The target is an AB hydrolase-1 domain-containing protein from Brugia timori, possibly a single domain of it.

Target sequence: MWRSKTVRPTEGTFLAGGYEIFFRETVPPQEVIYKGTILLIHGQSFSSSTWLENSTMQVFSAAGYRCLAFDMPGCGKTGGPTVSDSKKAEIIPLAMHALELETVIFFS

Starting minibinder, 83 residues: LSERARERRRLIREQIRDLREYLRYLRRRLREAERNGASPRRIRFLRELIRAVEEAIEELKEEENSPSGGPVTVVLYLPGFNQ

A model of the two together, with the target as the first chain:
Amino acid sequence: MWRSKTVRPTEGTFLAGGYEIFFRETVPPQEVIYKGTILLIHGQSFSSSTWLENSTMQVFSAAGYRCLAFDMPGCGKTGGPTVSDSKKAEIIPLAMHALELETVIFFS
Amino acid sequence: LSERARERRRLIREQIRDLREYLRYLRRRLREAERNGASPRRIRFLRELIRAVEEAIEELKEEENSPSGGPVTVVLYLPGFNQ
Repeated sequence: MWRSKTVRPTEGTFLAGGYEIFFRETVPPQEVIYKGTILLIHGQSFSSSTWLENSTMQVFSAAGYRCLAFDMPGCGKTGGPTVSDSKKAEIIPLAMHALELETVIFFS
Repeated sequence: LSERARERRRLIREQIRDLREYLRYLRRRLREAERNGASPRRIRFLRELIRAVEEAIEELKEEENSPSGGPVTVVLYLPGFNQ
């Protein structure tokens, strides 16, 4: 599980909260049974690339998880200035809606 | 429990099992980073990620007992304060 290198990420954008948000996606290999979706949200001073660099997305996708990671405004490949923590909290549910995610477990 | 509810609980248990395996891996990485004198930024990142995974497991345990159905999305959020 923790050492898969066969998963290749894809990239895209979506609209949320007036921003064009950059995101990355990894999916399970075709032979692996889908187990669920993991949304990975980077911290301050990081970006969605963190989850590829530390192999988190690849490992979970090899185990059967669709993994999604996006760049907050002003981070990574999402344009604009950085935004407040309250604005980040507003963007997360809008991002989940734009990504068509059905059920969520949050922490704050 | 309906058959649908039992399948959902089984899936959530698999998710918890996979997150526990990941948590064991992260804890090993943190111990290695501490032994090898890794940067404070890397150590904080590992600690924050461990906390996020621990919280996700606790939320999944609560969801396991919920009557509402449907797949769950696990969210790992690192608020990311100073380096």

The site centres on the target strand carrying Thr37 to Ile41, which pairs with the binder's strand. The binder's first helix lies against target Lys35, Phe60 and Tyr65, and its second against Phe46, Trp51 and the strand around Ile105.

Every structure and outcome here is computed by a prediction model, not measured in an assay. Each mutant is made from and compared with the working design, the best so far, and its edits carry forward only if it ranks higher.

I'm tempted to drop Q15M+L19F from the panel. Would that mean missing a better binder?

Prediction: Yes, keep it; it binds better. In the first helix, Met15 gives up glutamine's hydrogen bond to the backbone of target Lys35 but stays against Tyr65. Leu19 reached only target Phe60, whereas Phe19 also meets Ile38 and Tyr65. Together they plausibly cover this hydrophobic patch better. Both edits enter the working design.

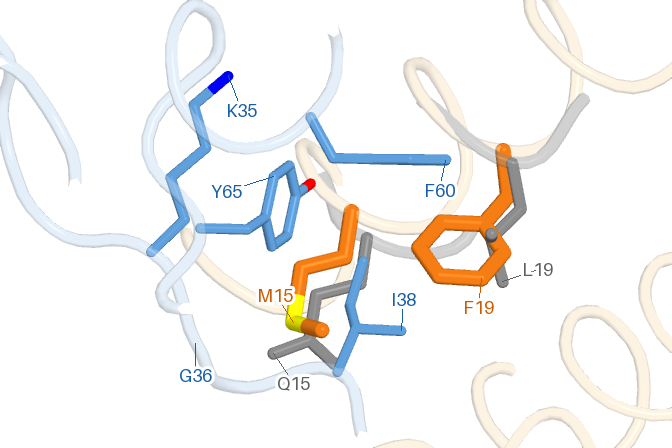
Q15M+L19F near target Lys35, Ile38, Phe60 and Tyr65, with old side chains gray, new ones orange and target residues blue. Only one of the repeated predictions is pictured each time, with dashes for its possible hydrogen bonds; the text follows the consensus of the predictions, so the two can differ.

True or false: Y22F+E55D+E59I would cost the binder some of its binding.

Prediction: True, some binding is lost. Phe22 lacks the hydroxyl that hydrogen-bonded to target Thr56, and in the second helix the shorter Asp55 only grazes target Phe107. Either loss could outweigh Ile59's added contact with Phe107.

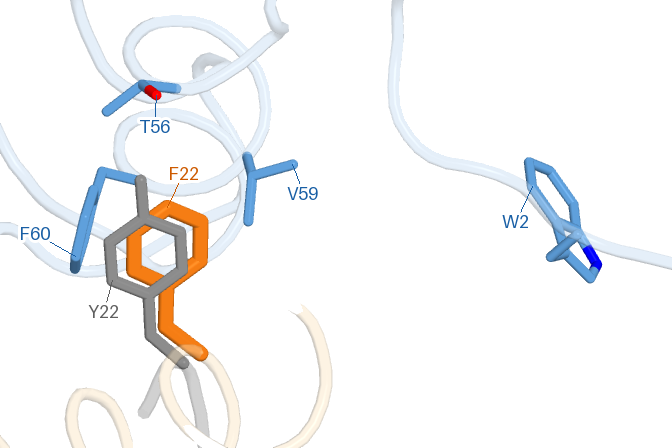
Y22F with target Trp2, Thr56, Val59 and Phe60.

With P71E+T73V, is binding to the target tightened or loosened?

Prediction: Seemingly neither. In the loop before the binder's strand, Glu71 trades proline's backbone hydrogen bond with target Thr103 for a bond to Tyr34. Val73, shaped much like threonine, keeps its contacts with target Thr37 and Ile105 and adds Leu101.

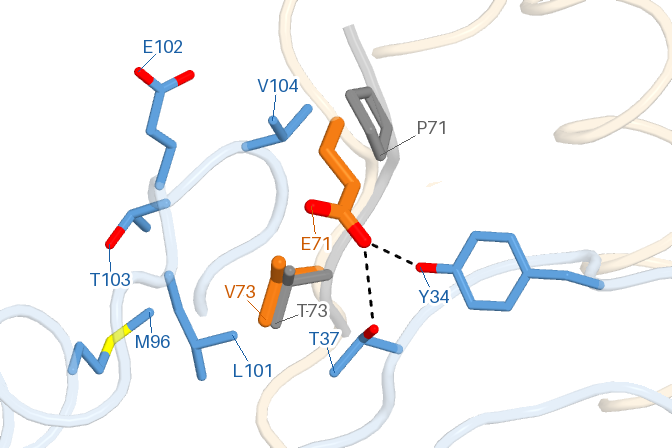
P71E+T73V near target Tyr34, Thr37, Leu101 and Thr103.

Is D18W+Y22W+A56M+L78M something I'd regret ordering, binding-wise?

Prediction: Probably; binding gets far worse, and no reliable pose emerges. Asp18 had a salt bridge to target Lys35 and a hydrogen bond to Tyr65, while Tyr22 bonded to Thr56. Bulky tryptophans may spoil that polar fit, though the methionines replacing Ala56 and Leu78, formerly against target Phe107 and Trp51, could share the blame.

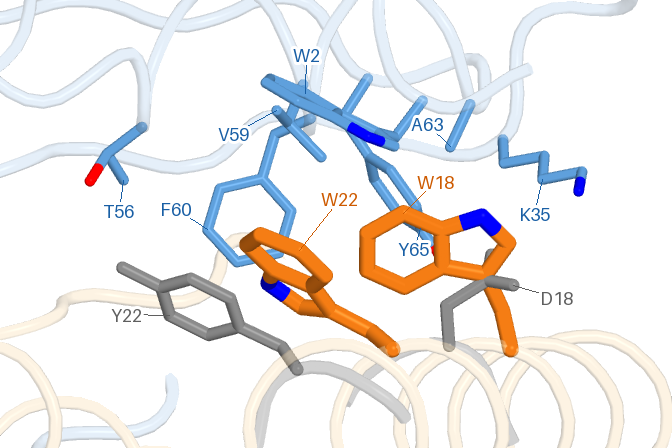
D18W+Y22W near target Lys35, Thr56, Phe60 and Tyr65.

I'm tempted to drop E63L+F81P. Would I miss a better binder?

Prediction: Yes, keep it; binding improves. Glu63, in the second helix, had no stable partner, whereas Leu63 rests on target Val104, a sensible hydrophobic match. In the binder's tail, Pro81 meets target Gln44 where phenylalanine met Lys88. Either could be responsible, and both join the working design.

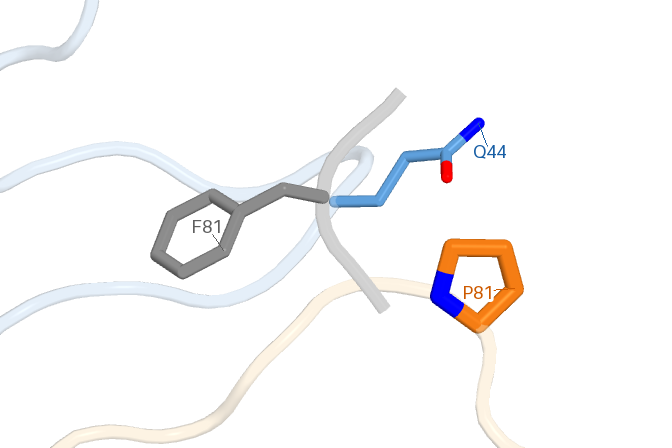
F81P beside target Gln44, with the old binder overlaid on the new pose.

True or false: G69E+P71E would cost the binder some binding.

Prediction: False; binding is retained. Binder loop position 69 has no lasting target contact before or after, and Glu71, like proline, only brushes target Tyr34 and Glu102. The added charges seem too peripheral to matter.

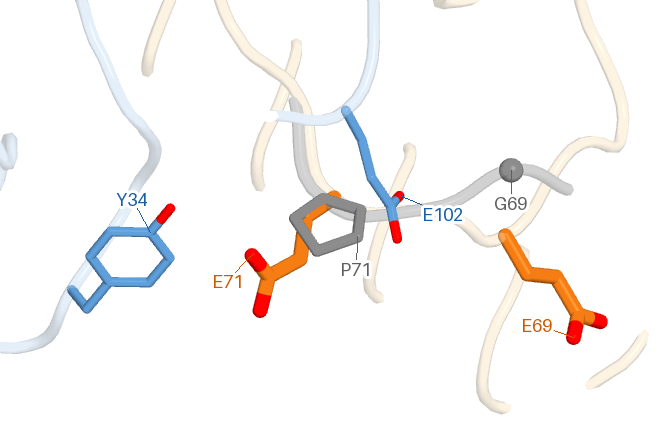
G69E+P71E with target Tyr34 and Glu102.

With L49Q+P71V+P81S, is binding tightened or loosened?

Prediction: Greatly loosened, by the look of it. Leu49, in the second helix, lay against target Trp51, and polar glutamine abandons that ring. Ser81 also slips away from target Gln44. Val71 gains contacts with target Tyr34 and Thr103, but the lost hydrophobic packing may count for more.

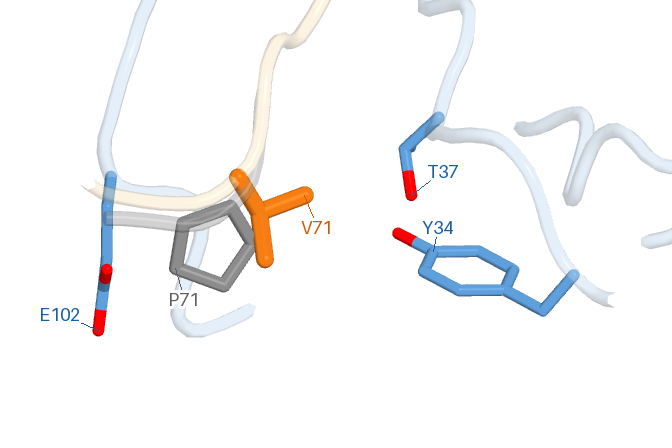
P71V near target Tyr34, Thr37 and Glu102.

Is E55R+A56L+L78M+G80N something I'd regret ordering?

Prediction: Probably; binding falls sharply. Arg55 loses glutamate's hydrogen bond to the backbone of target Ser108, and the larger Leu56 meets Phe107 instead of Phe106. On the binder's strand, Met78 keeps target Trp51 but loses a backbone bond to Gly43, while Asn80 hardly reaches Gln44. Extra bulk may unsettle the fit, but no edit is isolated.

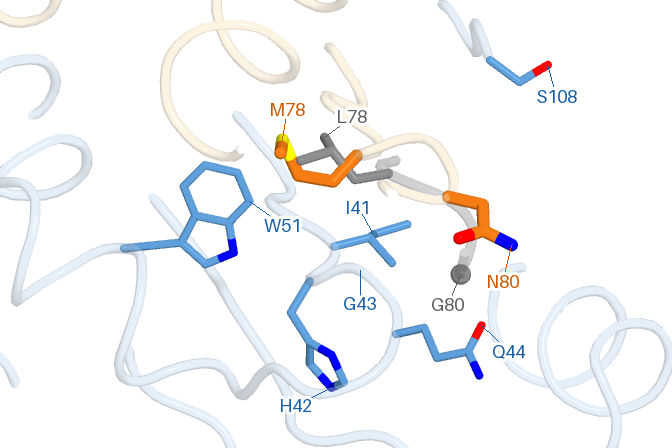
L78M+G80N near target Ile41, Gly43, Gln44 and Trp51.

I'm tempted to drop F19Y+E55A+L63M+V74I. Would I miss a better binder?

Prediction: No, drop it; binding declines steeply. Tyr19 keeps phenylalanine's partners but brings a hydroxyl to a largely hydrophobic patch. Ala55 loses the bond to target Ser108, Met63 shifts from target Val104 to Ile105, and Ile74 from Phe106 to Ile105 and Phe107. This suggests a poorer seating of that target strand.

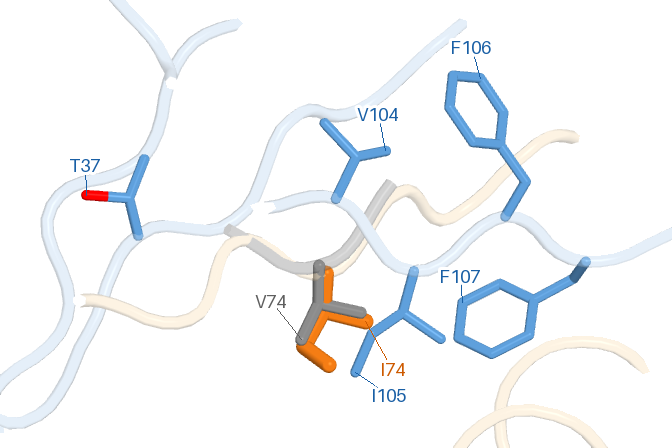
V74I with target Thr37, Ile105, Phe106 and Phe107.

True or false: F45M+E55R+P71E would cost the binder some binding.

Prediction: False; it gains binding. In the second helix, flexible Met45 keeps target Phe46 and exchanges Thr50 and Trp51 for Asn54. Arg55 leans on target Ser108 instead of hydrogen-bonding to it, and Glu71 now bonds to Tyr34. The last two edits have appeared in mutants that did not improve, which points to Met45 without proving it. The working design takes all three.

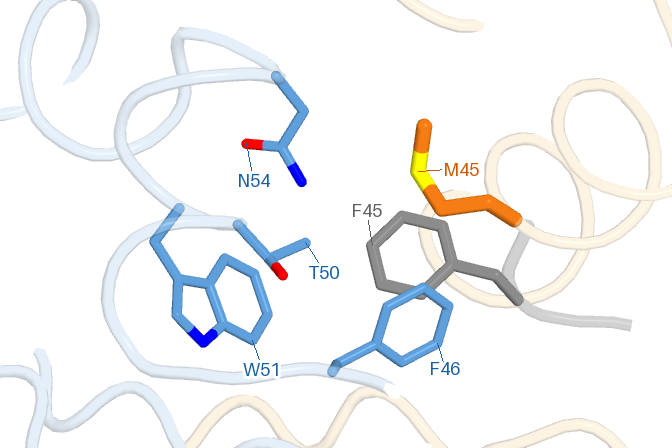
F45M among target Phe46, Thr50, Trp51 and Asn54.

With E59H+E71L+V74L+L76N, is binding tightened or loosened?

Prediction: Severely loosened, with no trustworthy pose. Leu76 sat mid-strand against target Ile38 and Leu40, an oily setting that should suit asparagine poorly. Leu74 also alters the paired strand, and Leu71 cannot make glutamate's bond to target Tyr34. Glu59 had little contact to lose.

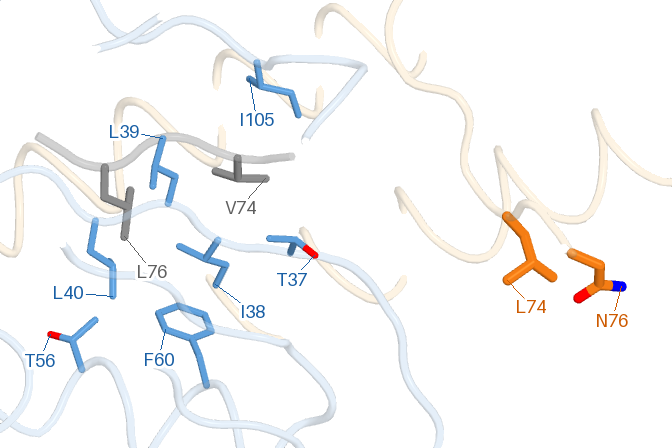
V74L+L76N overlaid on the earlier design's pose, near target Thr37, Ile38, Leu39 and Leu40.

Is Y25Q+S68T+G70R+Q83E something I'd regret ordering?

Prediction: No, it improves binding. The terminal Glu83 keeps target Gln44, adds a hydrogen bond to its backbone and reaches Gly43, despite the like charge of nearby Asp85. Gln25 leaves target Trp2, while its helix neighbours Tyr22 and Arg29 gain bonds to the backbone of target Asn54. Loop residues Thr68 and Arg70 make little or no contact. The new bonds may explain the gain, and all four edits enter the working design.

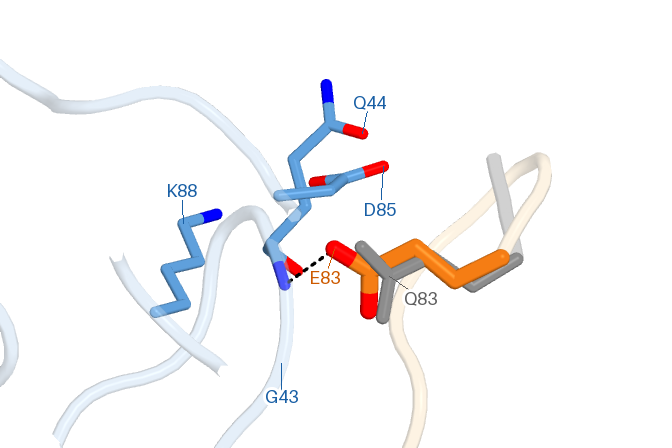
Q83E with target Gly43, Gln44, Asp85 and Lys88.

I'm tempted to drop E71I+V74W. Would I miss a better binder?

Prediction: No, drop it; binding declines. Ile71 loses both the hydrogen bond and the packing with target Tyr34. Trp74 preserves the backbone bonds to target Thr37 and Leu39, but its large ring finds no new partner.

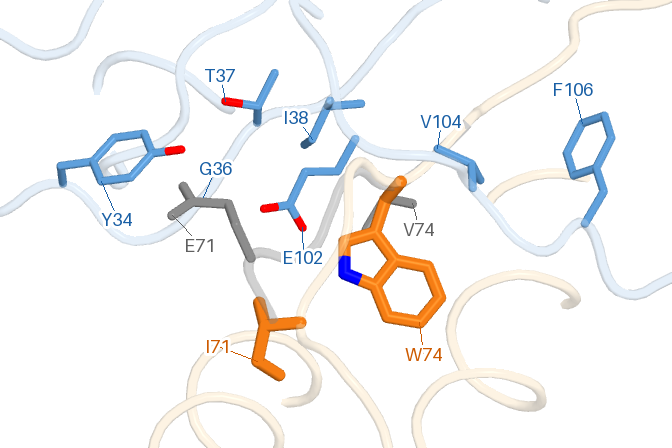
E71I+V74W near target Tyr34, Thr37 and Ile38.

True or false: E14I+R70H would cost the binder some binding.

Prediction: False; binding is retained. In the first helix, Ile14 gives up a salt bridge to target Lys35 but still lies against it, perhaps leaving binder Asp18 to satisfy the charge. His70 loses only arginine's glancing contacts with target Thr103 and Val104.

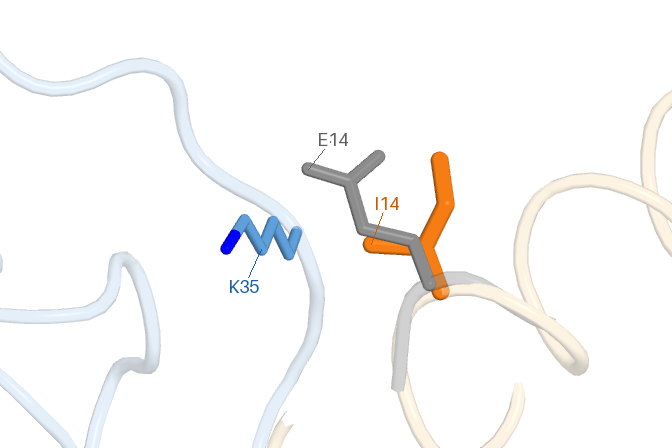
E14I beside target Lys35.

With M15L+R41N+T73M, is binding tightened or loosened?

Prediction: Much loosened, by the look of it. Arg41, in the second helix, hydrogen-bonded to target Ser45 and lay against Phe46; the shorter asparagine reaches neither, a plausible cause. Leu15 keeps target Tyr65. Met73 leaves target Thr37 for Met96 and the strand around Ile105, new contacts that bring no rescue.

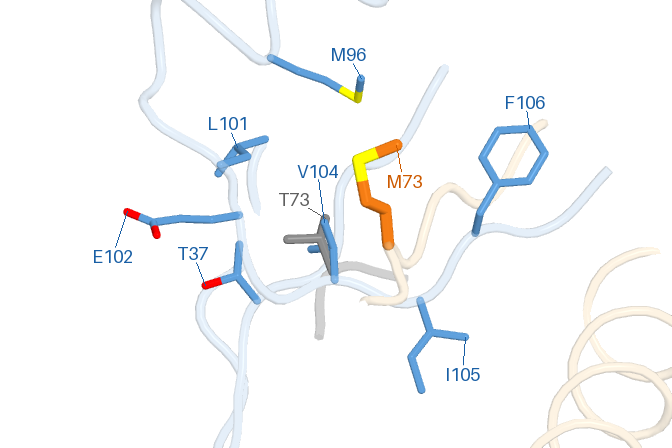
T73M near target Thr37, Met96, Val104 and Ile105.

Is F19G+L76I something I'd regret ordering?

Prediction: Not really; binding is about unchanged. Gly19 surrenders target Ile38, Phe60 and Tyr65, while Ile76 keeps leucine's contacts and adds Trp51 and Phe107. One edit may offset the other, or Phe19 may matter less than its contacts suggest.

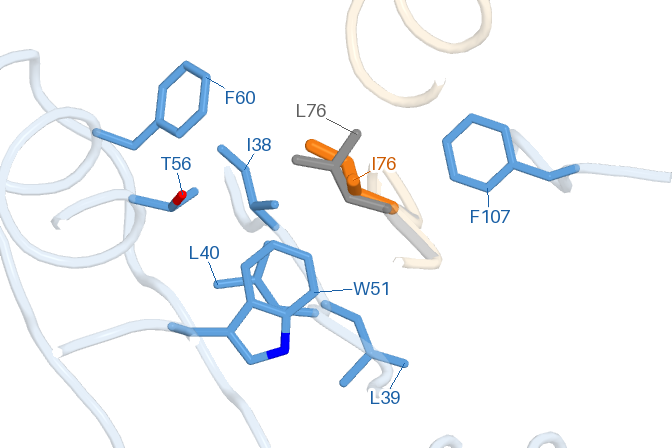
L76I among target Ile38, Leu40, Trp51 and Phe107.

I'm tempted to drop M15I+R70T+T73Q+L76I. Would I miss a better binder?

Prediction: No, drop it; binding weakens. Ile15 keeps target Tyr65, Thr70 stays peripheral, and Ile76 again adds Trp51. Gln73 leaves target Thr37 for Leu101 and Glu102. Small, beta-branched residues may suit this strand position better, though the contacts do not settle it.

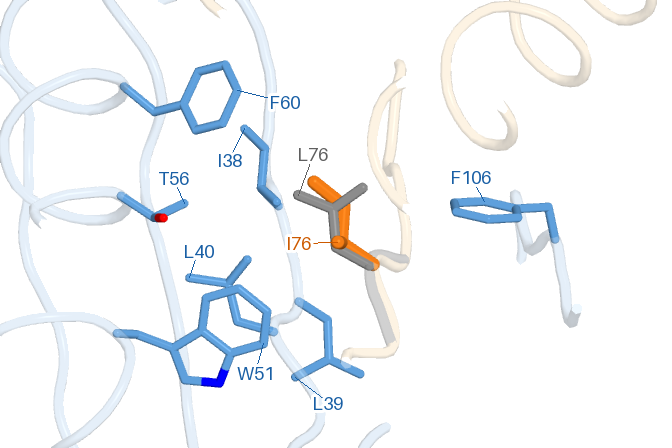
L76I with target Ile38, Leu40, Trp51 and Phe106.

True or false: R55Y+T68S would cost the binder some binding.

Prediction: False; binding holds. Tyr55 spreads over target Phe106 and Phe107 as well as arginine's partner Ser108, yet the extra aromatic contact brings no net gain. Binder loop position 68 stays clear of the target.

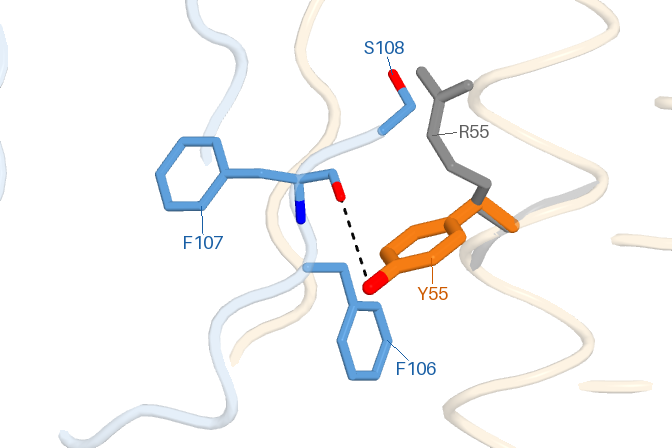
R55Y against target Phe106, Phe107 and Ser108.

With V72K+V74S, is binding tightened or loosened?

Prediction: Drastically loosened, and the pose shifts. Lys72 loses valine's light contacts around target Thr37. Ser74 loses the backbone bonds to target Thr37 and Leu39 and meets Thr103 instead. Valine favors strands, so replacing both probably undermines the pairing.

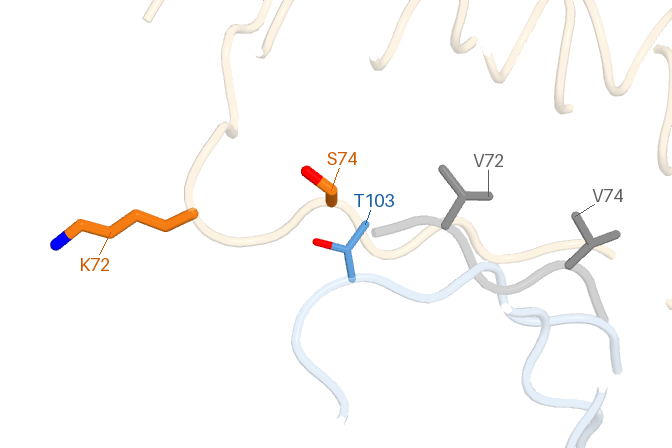
V72K+V74S near target Thr103, with the old binder overlaid on the new pose.

The best design overall is the one completed by Y25Q+S68T+G70R+Q83E, which also carries Q15M+L19F, E63L+F81P and F45M+E55R+P71E. It is predicted to bind far better than the start, with a confidently modelled interface.

Final sequence: LSERARERRRLIREMIRDFREYLRQLRRRLREAERNGASPRRIRMLRELIRAVERAIEELKELENSPTGREVTVVLYLPGPNE

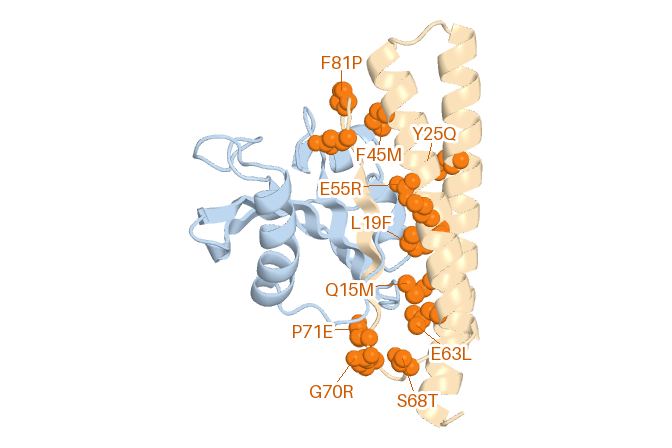
The final complex, with the target pale blue, the binder pale orange and side chains that differ from the start as orange spheres.

What does this target want from a binder?

The predictions favor a hydrophobic binder strand, through Val74, Leu76 and Leu78, paired with target Thr37 to Gly43. Every mutant that replaces Val74 or Leu78 fares worse, though always alongside other edits. Position 76 accepts leucine or isoleucine, and 73 threonine or valine.

On the helices, they favor nonpolar side chains: binder Met15 on target Tyr65, Met45 on Phe46, Leu49 on Trp51 and Leu63 on Val104. Phe19 covers target Phe60 but is dispensable in a mutant carrying Ile76. Around these sit polar anchors: binder Asp18 to target Lys35 and Tyr65, Tyr22 to Thr56, Arg41 to Ser45, Glu71 to Tyr34 and Glu83 to Gln44. Binder positions 14, 55 and 68 to 70 look more permissive.

The predictions argue against polar residues at binder positions 49, 72, 74 and 76, tryptophan at 18, 22 or 74, and shortening Arg41. Since every mutant combines edits, each of these preferences remains an inference.